Building around a tyrosine: an antibody Fv against a bacterial TIR domain

At the centre of this site is a target tyrosine that the antibody's heavy chain surrounds with side chains from all three of its loops. The target is a TIR domain-containing protein from unclassified Clostridium, and the binder is an antibody Fv made of VH and VL. Every structure and every binding effect described here is computed, not measured.

Target sequence: MIDIFLSYSSYDKFNINIMDDNLSPLSSKYNIWYYDQNSKITMEEVLEKLNYTDLFILVVSNYSLNSKYVQKEIDHAIQLTKEGQIRGLYSILIDKSIDISSDDRLPNYLKEKIFSVNSSVEISKIIEWIARDY

Starting design: VH: QVQLVQSGAEVKKPGASVKVSCKASGYSFLDLVIHWVRQAPGQRLEWMGWITSNDGGTKYSQKFQGRVTITRDTSASTAYMELSSLRSEDTAVYYCAGHTSLEPLENTFAYWGQGTLVTVSS VL: DIQMTQSPSTLSASVGDRVTITCRASQSIDDDLAWYQQKPGKAPKLLIYDASTLYSGVPSRFSGSGSGTEFTLTISSLQPDDFATYYCQQGHSEPFTFGQGTKVEIK

Computed backbone of the complex, before any changes:
């Protein structure tokens, strides 16, 4: 079963609607992990989860790109990709005002495979699209 | 730069509701994250919830879930906090506070309104 | 809930003194700690975020340190404007919680 790390800002939770209804149909095929703001886990524990991750998927917004936690997750995921542990890095753009190609907050590794969405329903379809090749 | 101006003090009876406004200026309202925080007399500050002004997404402290509603009116550059079923222990100063979406200040309060005293007495 | 405990509750000091306030979290909050100053009748003012990062416009006599469960706010040379109540706040996990405060009074 493929392990997917969904990196996002909790300020985007309403927009991406990552509640059980949208991601629940995928749970029989994929292990999708995402941060729960009610959780009391440490950053060290979050980064340890990345050590077992096959796919890193970033939800891109001003909130996520300015998040210290998301930036640490990105840095660790890139390092694990260079080491061959993480098999794919993907970006899902939810904020149309961001020009990803020129945005210095996003490393080039995450500018290569980009999807744009207008609704939270599209996020689960994109995750399934990505994961089918793994 | 960012200025948050709140509505005036209110006196309420137990069981009533109160709605406090927080008008933003000096920055784009759609790029603000606004939290609500209260402080009872002589007590520590207590977080109540937040709203993202651009999409109206909210999160509430479990303590206030079911009694608090946070909304915004983008045309008025104003956020609102409504607290229902008021009790005497809800007597406090209520603050709106927050940061811009471009600041790395997650769950941290860079800008504060002046506070709104809500007194609940029988 | 993550409990935040400050010490001391009250501190008497003179202008020019070095002042240290501590904040302890009931479990690790990484570096997700902010410090605020509050004067009577006024809203809190952000001093430090991410445990040690000085907020824009705050005088350099203020500094913060710590990570995990133990944090300190230091005022290197107390000024008349610094007599106030200070609060720590964790932004790590909901609900976001504040310490009970430390009142710094003139000696």
């Amino acid at each position: 079963m493929i392990d997917i790390f969904l990196s996002y800002s909790s300020y985007d939770k309403f927009n991406i609607n990552i509640m059980d209804d949208n991601l629940s149909p995928l749970s029989s095929k994929y292990n999708i992990w995402y941060y729960d703001q009610n959780s009391k886990i440490t950053m060290e524990e979050v980064l340890e989860k990345l050590n077992y991750t096959d796919l890193f998927i970033l939800v891109v917004s001003n909130y996520s790109l300015n998040s210290k936690y998301v930036q640490k997750e990105i840095d660790h995921a890139i390092q694990l990709t260079k080491e061959g542990q993480i098999r794919g890095l993907y970006s899902i753009l939810i904020d149309k005002s961001i020009d990803i190609s020129s945005d210095d907050r996003l490393p080039n590794y995450l500018k290569e495979k980009i999807f744009s969405v207008n609704s939270s329903v599209e996020i689960s379809k994109i995750i399934e699209w990505i994961a089918r090749d793994y | 730069q960012v200025q948050l101006v709140q509505s005036g003090a209110e006196v309420k009876k137990p069981g009533a509701s109160v709605k406090v406004s927080c008008k933003a200026s000096g920055y784009s309202f759609l790029d603000l994250v606004i939290h609500w925080v209260r402080q009872a007399p002589g007590q520590r500050l207590e977080w109540m919830g937040w709203i993202t002004s651009n999409d109206g997404g909210t999160k509430y402290s479990q303590k206030f879930q079911g009694r608090v509603t946070i909304t915004r009116d983008t045309s008025a550059s104003t956020a609102y906090m409504e607290l229902s079923s008021l009790r005497s222990e809800d007597t406090a100063v209520y603050y709106c506070a927050g940061h811009t979406s471009l600041e790395p200040l997650e769950n941290t309060f860079a800008y504060w309104g002046q506070g709104t005293l809500v007194t609940v007495s029988s | 809930d993550i409990q935040m405990t400050q010490s001391p509750s009250t501190l008497s000091a003179s202008v020019g003194d070095r002042v240290t306030i501590t904040c302890r979290a009931s479990q690790s909050i990484d570096d997700d700690l902010a410090w605020y100053q509050q004067k009577p009748g006024k809203a809190p003012k952000l001093l430090i975020y991410d445990a040690s990062t000085l907020y824009s416009g705050v005088p350099s006599r203020f500094s913060g340190s710590g990570s995990g469960t133990e944090f300190t706010l230091t005022i290197s040379s107390l000024q008349p404007d610094d007599f106030a109540t200070y609060y720590c706040q964790q932004g790590h996990s909901e609900p976001f919680t504040f310490g009970q405060g430390t009142k710094v009074e003139i000696k």

Residues are counted sequentially along each chain shown. The central tyrosine is target Tyr11. In the starting design, VH Val33, His35, Trp50, Thr52, His99 and Asn107 all touch it. VH also reaches target Tyr63 and Asn66, while VL covers the target loop from Tyr35 to Thr42 and sets three aspartates, Asp31, Asp32 and Asp50, against target Lys68. Each step below changes the best design so far and is compared with it.

Step 1. Problem: VH W50Y, in CDR-H2, is combined with VL S28L, in CDR-L1. Does this pair help? Solution: Yes, it ranks better and becomes the best design so far. Trp50 packs against target Ser10 and Tyr11; Tyr50 keeps only Tyr11. VL Ser28 sits near target Thr42 without a firm contact, whereas Leu28 packs against it. VH Thr52 loses its packing on Tyr63, and VL His92 loses a backbone hydrogen bond to Tyr35. The greasier Leu28 may help, but the two mutations are not separated.

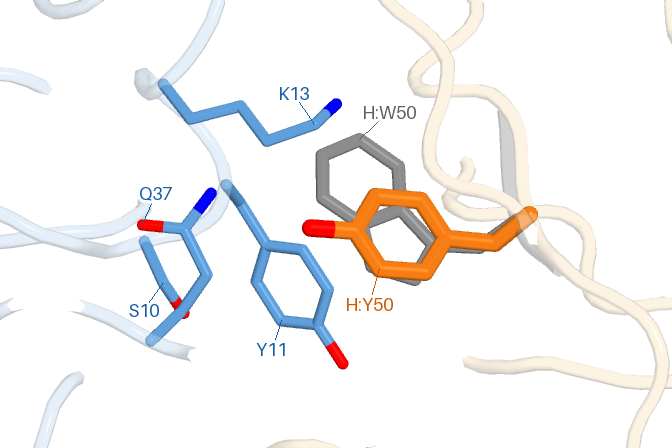
Close-up of VH W50Y, with the old side chain gray, the new one orange, and target Ser10, Tyr11, Lys13 and Gln37 blue. These views use one predicted model apiece and draw its polar contacts as dashes; the text goes by what most predictions agree on, which may be fewer bonds.

Step 2. Problem: VH P104S puts a small polar side chain in CDR-H3. Does the polarity pay? Solution: The score hardly moves, so the mutation is not carried forward. Pro104 lies close to target Asn66 without a steady contact; the Ser104 side chain hydrogen-bonds to the backbone of Asn66. The contacts do not show why this extra bond brings no predicted gain.

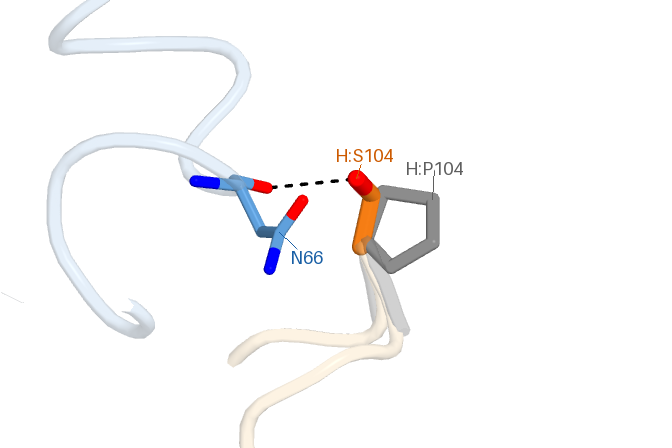
Close-up of VH P104S beside target Asn66.

Step 3. Problem: VH Y50R and VH N54I both fall in CDR-H2. Can a long, charged side chain replace the tyrosine? Solution: Predicted affinity falls sharply, and the best design so far stands. Arg50 still packs on target Tyr11 and adds a hydrogen bond to the backbone of Ser10. Residue 54 stays loosely near Tyr63 in either form, and Thr52 regains packing there. The contacts look no poorer, so they do not explain the drop. The cost of partly burying a charge is one possible reason, though the mutations came together.

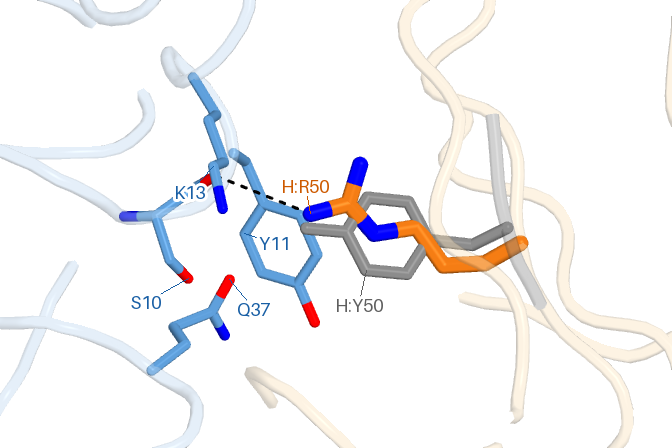
Close-up of VH Y50R, with target Ser10, Tyr11, Lys13 and Gln37.

Step 4. Problem: VH L32P changes the shape of CDR-H1. Does the loop tolerate proline? Solution: It seems to, since the design scores level with the best so far, which is kept. Neither Leu32 nor Pro32 holds target Tyr63 firmly. Around them, VH Asp31 gains a backbone hydrogen bond to Tyr63, and VH Asn54 packs on Tyr63 and hydrogen-bonds to target Asp12. VH Glu106, however, loses its packing on Tyr11. These gains and losses may roughly cancel.

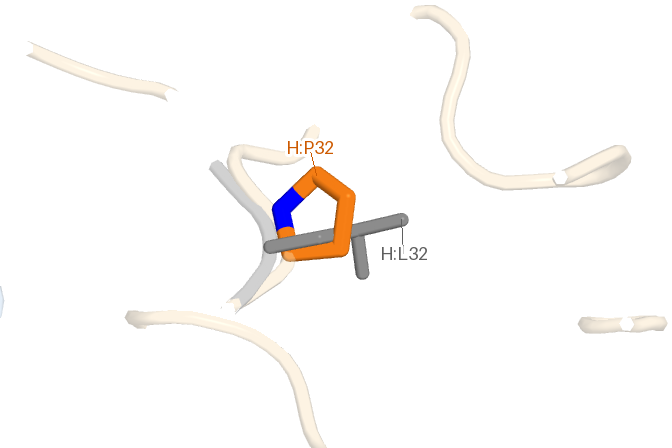
Close-up of VH L32P, where no target residue is close enough to be drawn.

Step 5. Problem: VH E106D, in CDR-H3, keeps the negative charge but shortens the side chain. Is charge alone enough? Solution: Apparently not; the mutant ranks worse and is dropped. Glu106 packs on target Tyr11 and Ser67 and hydrogen-bonds to Ser67. Asp106 keeps the bond and the Tyr11 contact but loses the packing on Ser67. New VL hydrogen bonds, from Asp30 to Tyr69 and from the His92 backbone to Tyr35, do not make up the difference. The shorter reach of aspartate is the likely reason.

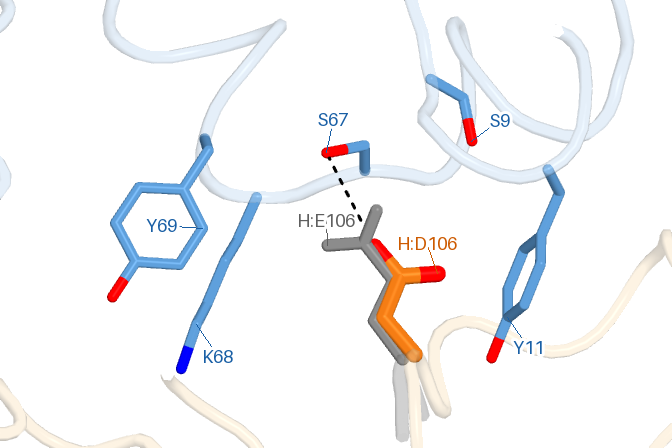
Close-up of VH E106D, with target Ser9, Tyr11, Ser67, Lys68 and Tyr69.

Step 6. Problem: VH N107L trades a polar CDR-H3 side chain for a greasy one. What happens to its hydrogen bonds? Solution: They vanish, yet the score is essentially unchanged, and the best design so far stays. Asn107 bonds to target Tyr11 through both backbone and side chain; Leu107 has no steady contact. VH Glu106 also lets go of Tyr11 and Ser67. In exchange, VH Leu105 packs on Tyr11 and Tyr63 and pairs backbone to backbone with Asn66. The loop appears to swap one set of contacts for another of similar predicted worth.

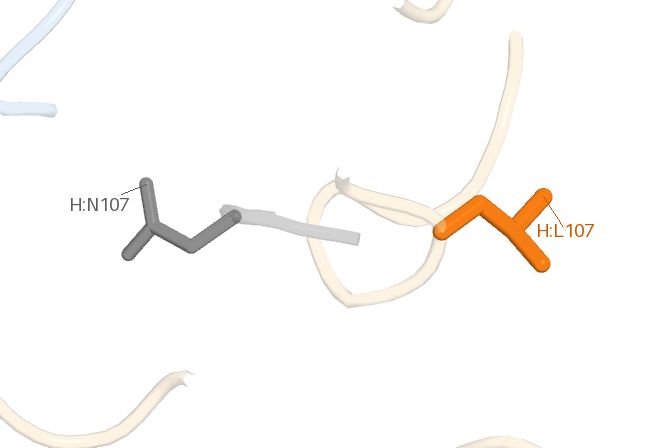
Close-up of VH N107L, with the old binder laid onto the new pose and no target residue close enough to be drawn.

Step 7. Problem: VL D50W replaces an acidic CDR-L2 side chain with a large aromatic one. Is the charge needed here? Solution: Little changes in the ranking, and the mutation is left out. Asp50 both packs on target Lys68 and forms a salt bridge with it; Trp50 only packs. VL His92 regains its backbone hydrogen bond to Tyr35. Asp31 and Asp32 still offer negative charge to Lys68, which may be why losing one acid costs so little.

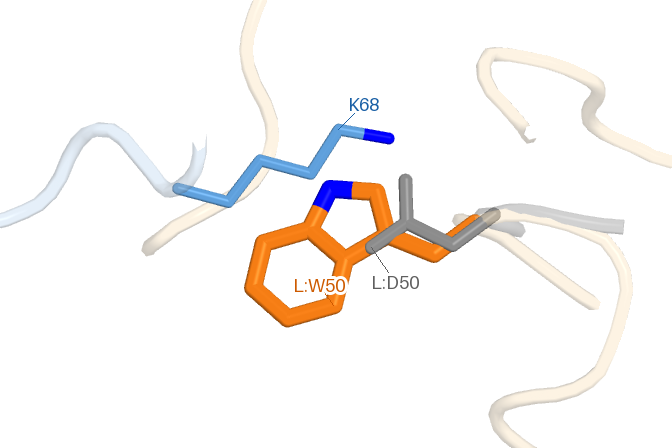
Close-up of VL D50W beside target Lys68.

Step 8. Problem: VH G57R adds a long side chain where CDR-H2 had none. Does more contact mean a better design? Solution: Not here: the mutant scores far below the best design so far, which is retained. Gly57 merely sits near target Phe14, while Arg57 packs on both Asp12 and Phe14. VH Asp55, though, loses its own packing on Phe14. The bulky arginine probably crowds a place that suits glycine.

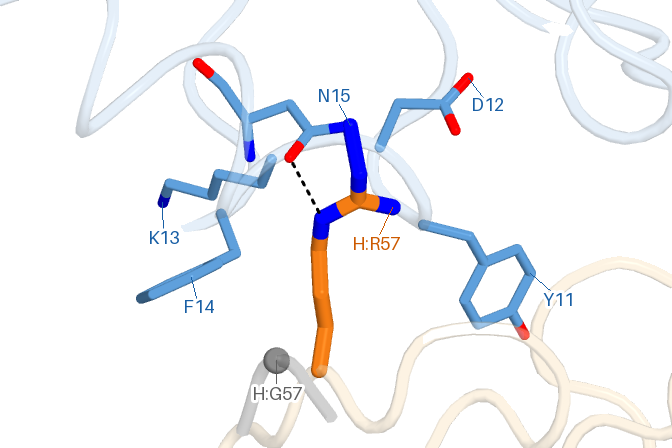
Close-up of VH G57R, with target Tyr11, Asp12, Lys13, Phe14 and Asn15.

Step 9. Problem: VH V33L makes a greasy CDR-H1 side chain slightly larger. Is there room? Solution: The mutant is inferior by the score, so valine remains. Both Val33 and Leu33 pack on target Tyr11 and Tyr63, and VL His92 even gains a backbone hydrogen bond to Tyr35. The listed contacts therefore do not explain the loss; a slightly poorer fit for the larger side chain is a guess.

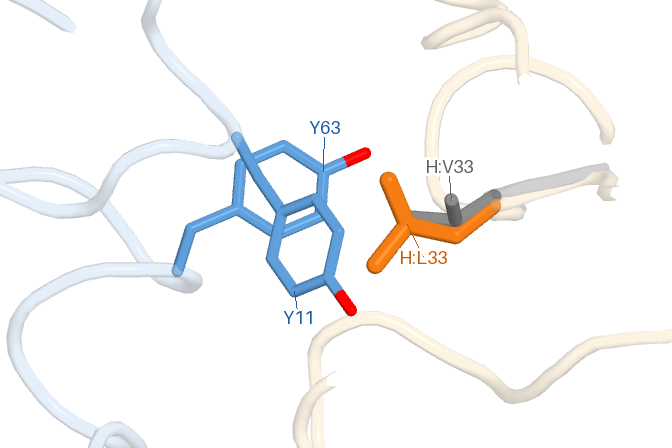
Close-up of VH V33L between target Tyr11 and Tyr63.

Step 10. Problem: Four mutations arrive together: VH Y50W in CDR-H2, VH F109L in CDR-H3, and VL H92F and S93D in CDR-L3. Do they improve the design? Solution: No, predicted affinity falls, and none is kept. Trp50 still packs on target Tyr11, and residue 109 has no steady contact in either form. VL His92 gives up a hydrogen bond to the backbone of Ile41, while Phe92 packs on Lys40, Ile41 and Thr42. VL Ser93 loses its bond to the backbone of Ser39, though Asp93 gains a salt bridge with Lys40. VL Ile2 comes off Lys40. Lost polar contacts may matter, but no single mutation can be blamed.

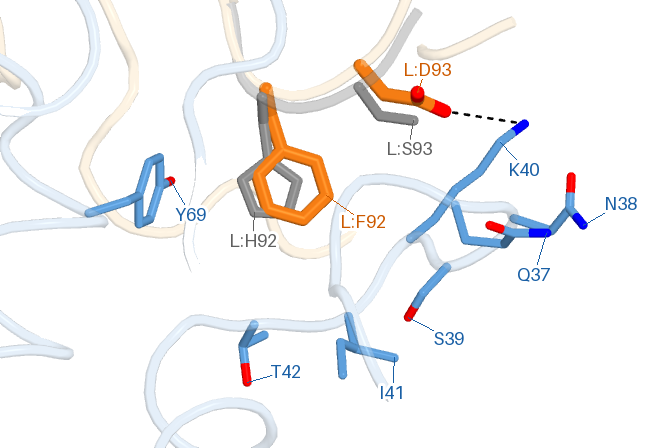
Close-up of VL H92F and S93D, with target Gln37, Asn38, Ser39, Lys40, Ile41, Thr42 and Tyr69.

Step 11. Problem: VL Q27D in CDR-L1 and VL H92E in CDR-L3 add two acids near target Lys40. Does the extra negative charge help? Solution: The pair ranks far worse and is rejected. Before the change, Gln27 packs on Lys40 and His92 hydrogen-bonds to the backbone of Ile41. Afterwards the prediction does not settle on a trustworthy arrangement, so no new contacts can be read and the cause stays open.

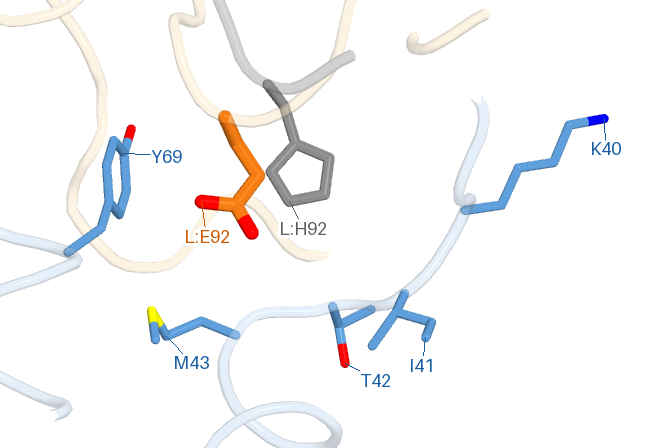
Close-up of VL H92E, with target Lys40, Ile41, Thr42, Met43 and Tyr69.

Step 12. Problem: VL E94A trims a charged CDR-L3 side chain to a methyl group. Is anything lost? Solution: On the contrary, the mutant is superior by the score and becomes the best design so far. Glu94 hovers near target Gln37 and Asn38 without holding either. Ala94 pairs backbone to backbone with Gln37, VH Tyr50 now packs on and hydrogen-bonds to Gln37, and VH Lys59 packs there too. A small, uncharged residue probably lets both chains close around Gln37.

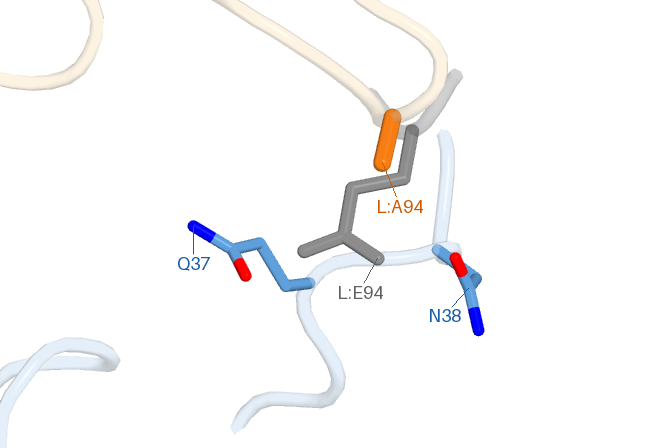
Close-up of VL E94A, with target Gln37 and Asn38.

Step 13. Problem: VL A94E restores the glutamate, and VH P104D adds an acid in CDR-H3. Can the new acid compensate? Solution: It does not; the design scores far below the best so far, which stays. Asp104 hydrogen-bonds to the backbone of target Lys68, and Glu94 keeps the backbone pairing while packing on Gln37. But VH Tyr50 and Lys59 both lose Gln37. That fits the previous step, although the share due to Asp104 is unknown.

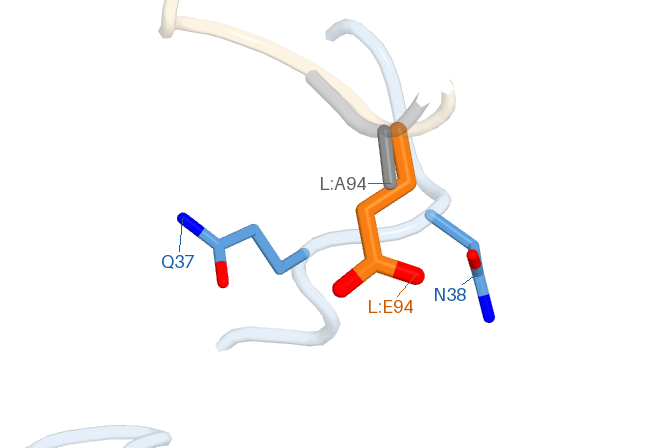
Close-up of VL A94E, with target Gln37 and Asn38.

Step 14. Problem: VH H99I, S101A and P104F reshape CDR-H3, while VL F96W enlarges an aromatic in CDR-L3. Does the greasier surface suit the target? Solution: The combination ranks better and is the new best design so far. Ile99 keeps its packing on target Tyr11 but loses a hydrogen bond. Ala101 packs on Asn62 as well as Tyr63 and keeps its backbone bond to Asn66. Phe104 packs on Tyr11, Tyr63, Asn66 and Ser67, where Pro104 had no firm contact. Trp96 stays on Gln37. VH His35 also gains packing and a hydrogen bond on Tyr11, and the Asp31 backbone bonds to Tyr63; Glu106 and the Asn107 backbone each lose a Tyr11 contact. Phe104 brings the most new packing of the four, but the credit remains shared.

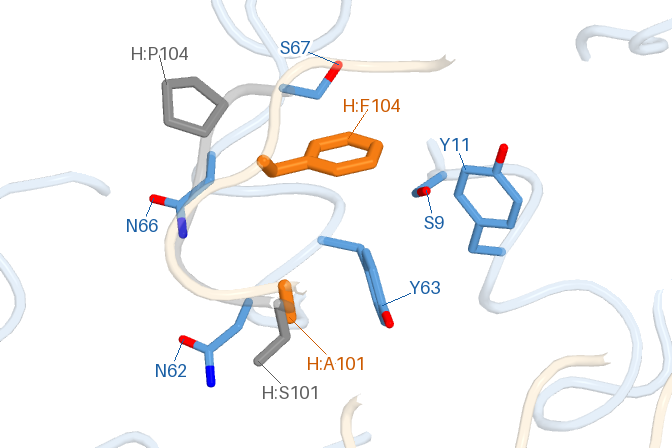
Close-up of VH S101A and P104F, with target Ser9, Tyr11, Asn62, Tyr63, Asn66 and Ser67.

Step 15. Problem: VH Y50V puts a small greasy side chain at the centre of CDR-H2. Can it stand in for tyrosine? Solution: It ranks worse, and Tyr50 stays. Tyr50 packs on target Tyr11 and Gln37 and hydrogen-bonds to Gln37; Val50 has no steady contact. VH Thr52 also loses Tyr11, and Asp55 loses its bond to the backbone of Asn15, while Asn107 gains packing on Tyr11. Valine is probably too small, and its side chain cannot hydrogen-bond.

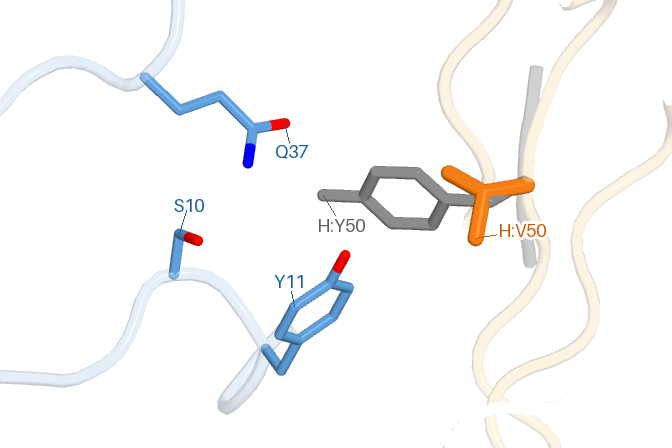
Close-up of VH Y50V, with target Ser10, Tyr11 and Gln37.

The best design overall is the one from step 14. It ranks far better than the start and carries VH W50Y, H99I, S101A and P104F with VL S28L, E94A and F96W.

Final design: VH: QVQLVQSGAEVKKPGASVKVSCKASGYSFLDLVIHWVRQAPGQRLEWMGYITSNDGGTKYSQKFQGRVTITRDTSASTAYMELSSLRSEDTAVYYCAGITALEFLENTFAYWGQGTLVTVSS VL: DIQMTQSPSTLSASVGDRVTITCRASQLIDDDLAWYQQKPGKAPKLLIYDASTLYSGVPSRFSGSGSGTEFTLTISSLQPDDFATYYCQQGHSAPWTFGQGTKVEIK

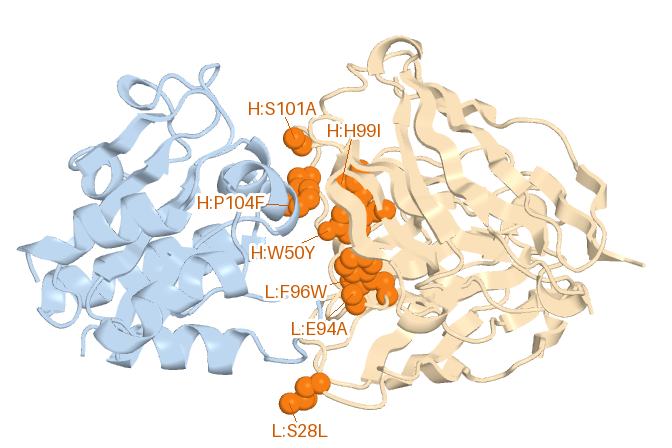
The whole final complex, target pale blue and binder pale orange, with the side chains that differ from the start shown as orange spheres.

What this target wants from a binder

The predictions favor a VH that wraps target Tyr11 and Tyr63 in close-fitting, mostly uncharged side chains. At VH 50, tyrosine is preferred: valine alone ranks worse, and arginine and tryptophan also fall short, though in company with other mutations. VH 33 favors valine over leucine, and VH 57 favors glycine over arginine. At VH 104, phenylalanine belongs to a successful group, serine is neutral, and aspartate appears in a poor pair.

Around the edges, polar contacts matter. VH 106 favors the longer acid, glutamate, facing Ser67. VL Asp31 and Asp32 pair with Lys68 and were never varied, so their value is inferred from contacts alone. VL 94 favors small alanine, which leaves Gln37 open to VH Tyr50 and Lys59. VL His92 is best left alone, since both replacements ranked worse, though never by themselves.

VH 32, VH 107 and VL 50 each tolerate the one mutation tried. The main things to avoid are bulk at VH 57 and a glutamate at VL 94, and a new contact should not be taken as proof of a better design.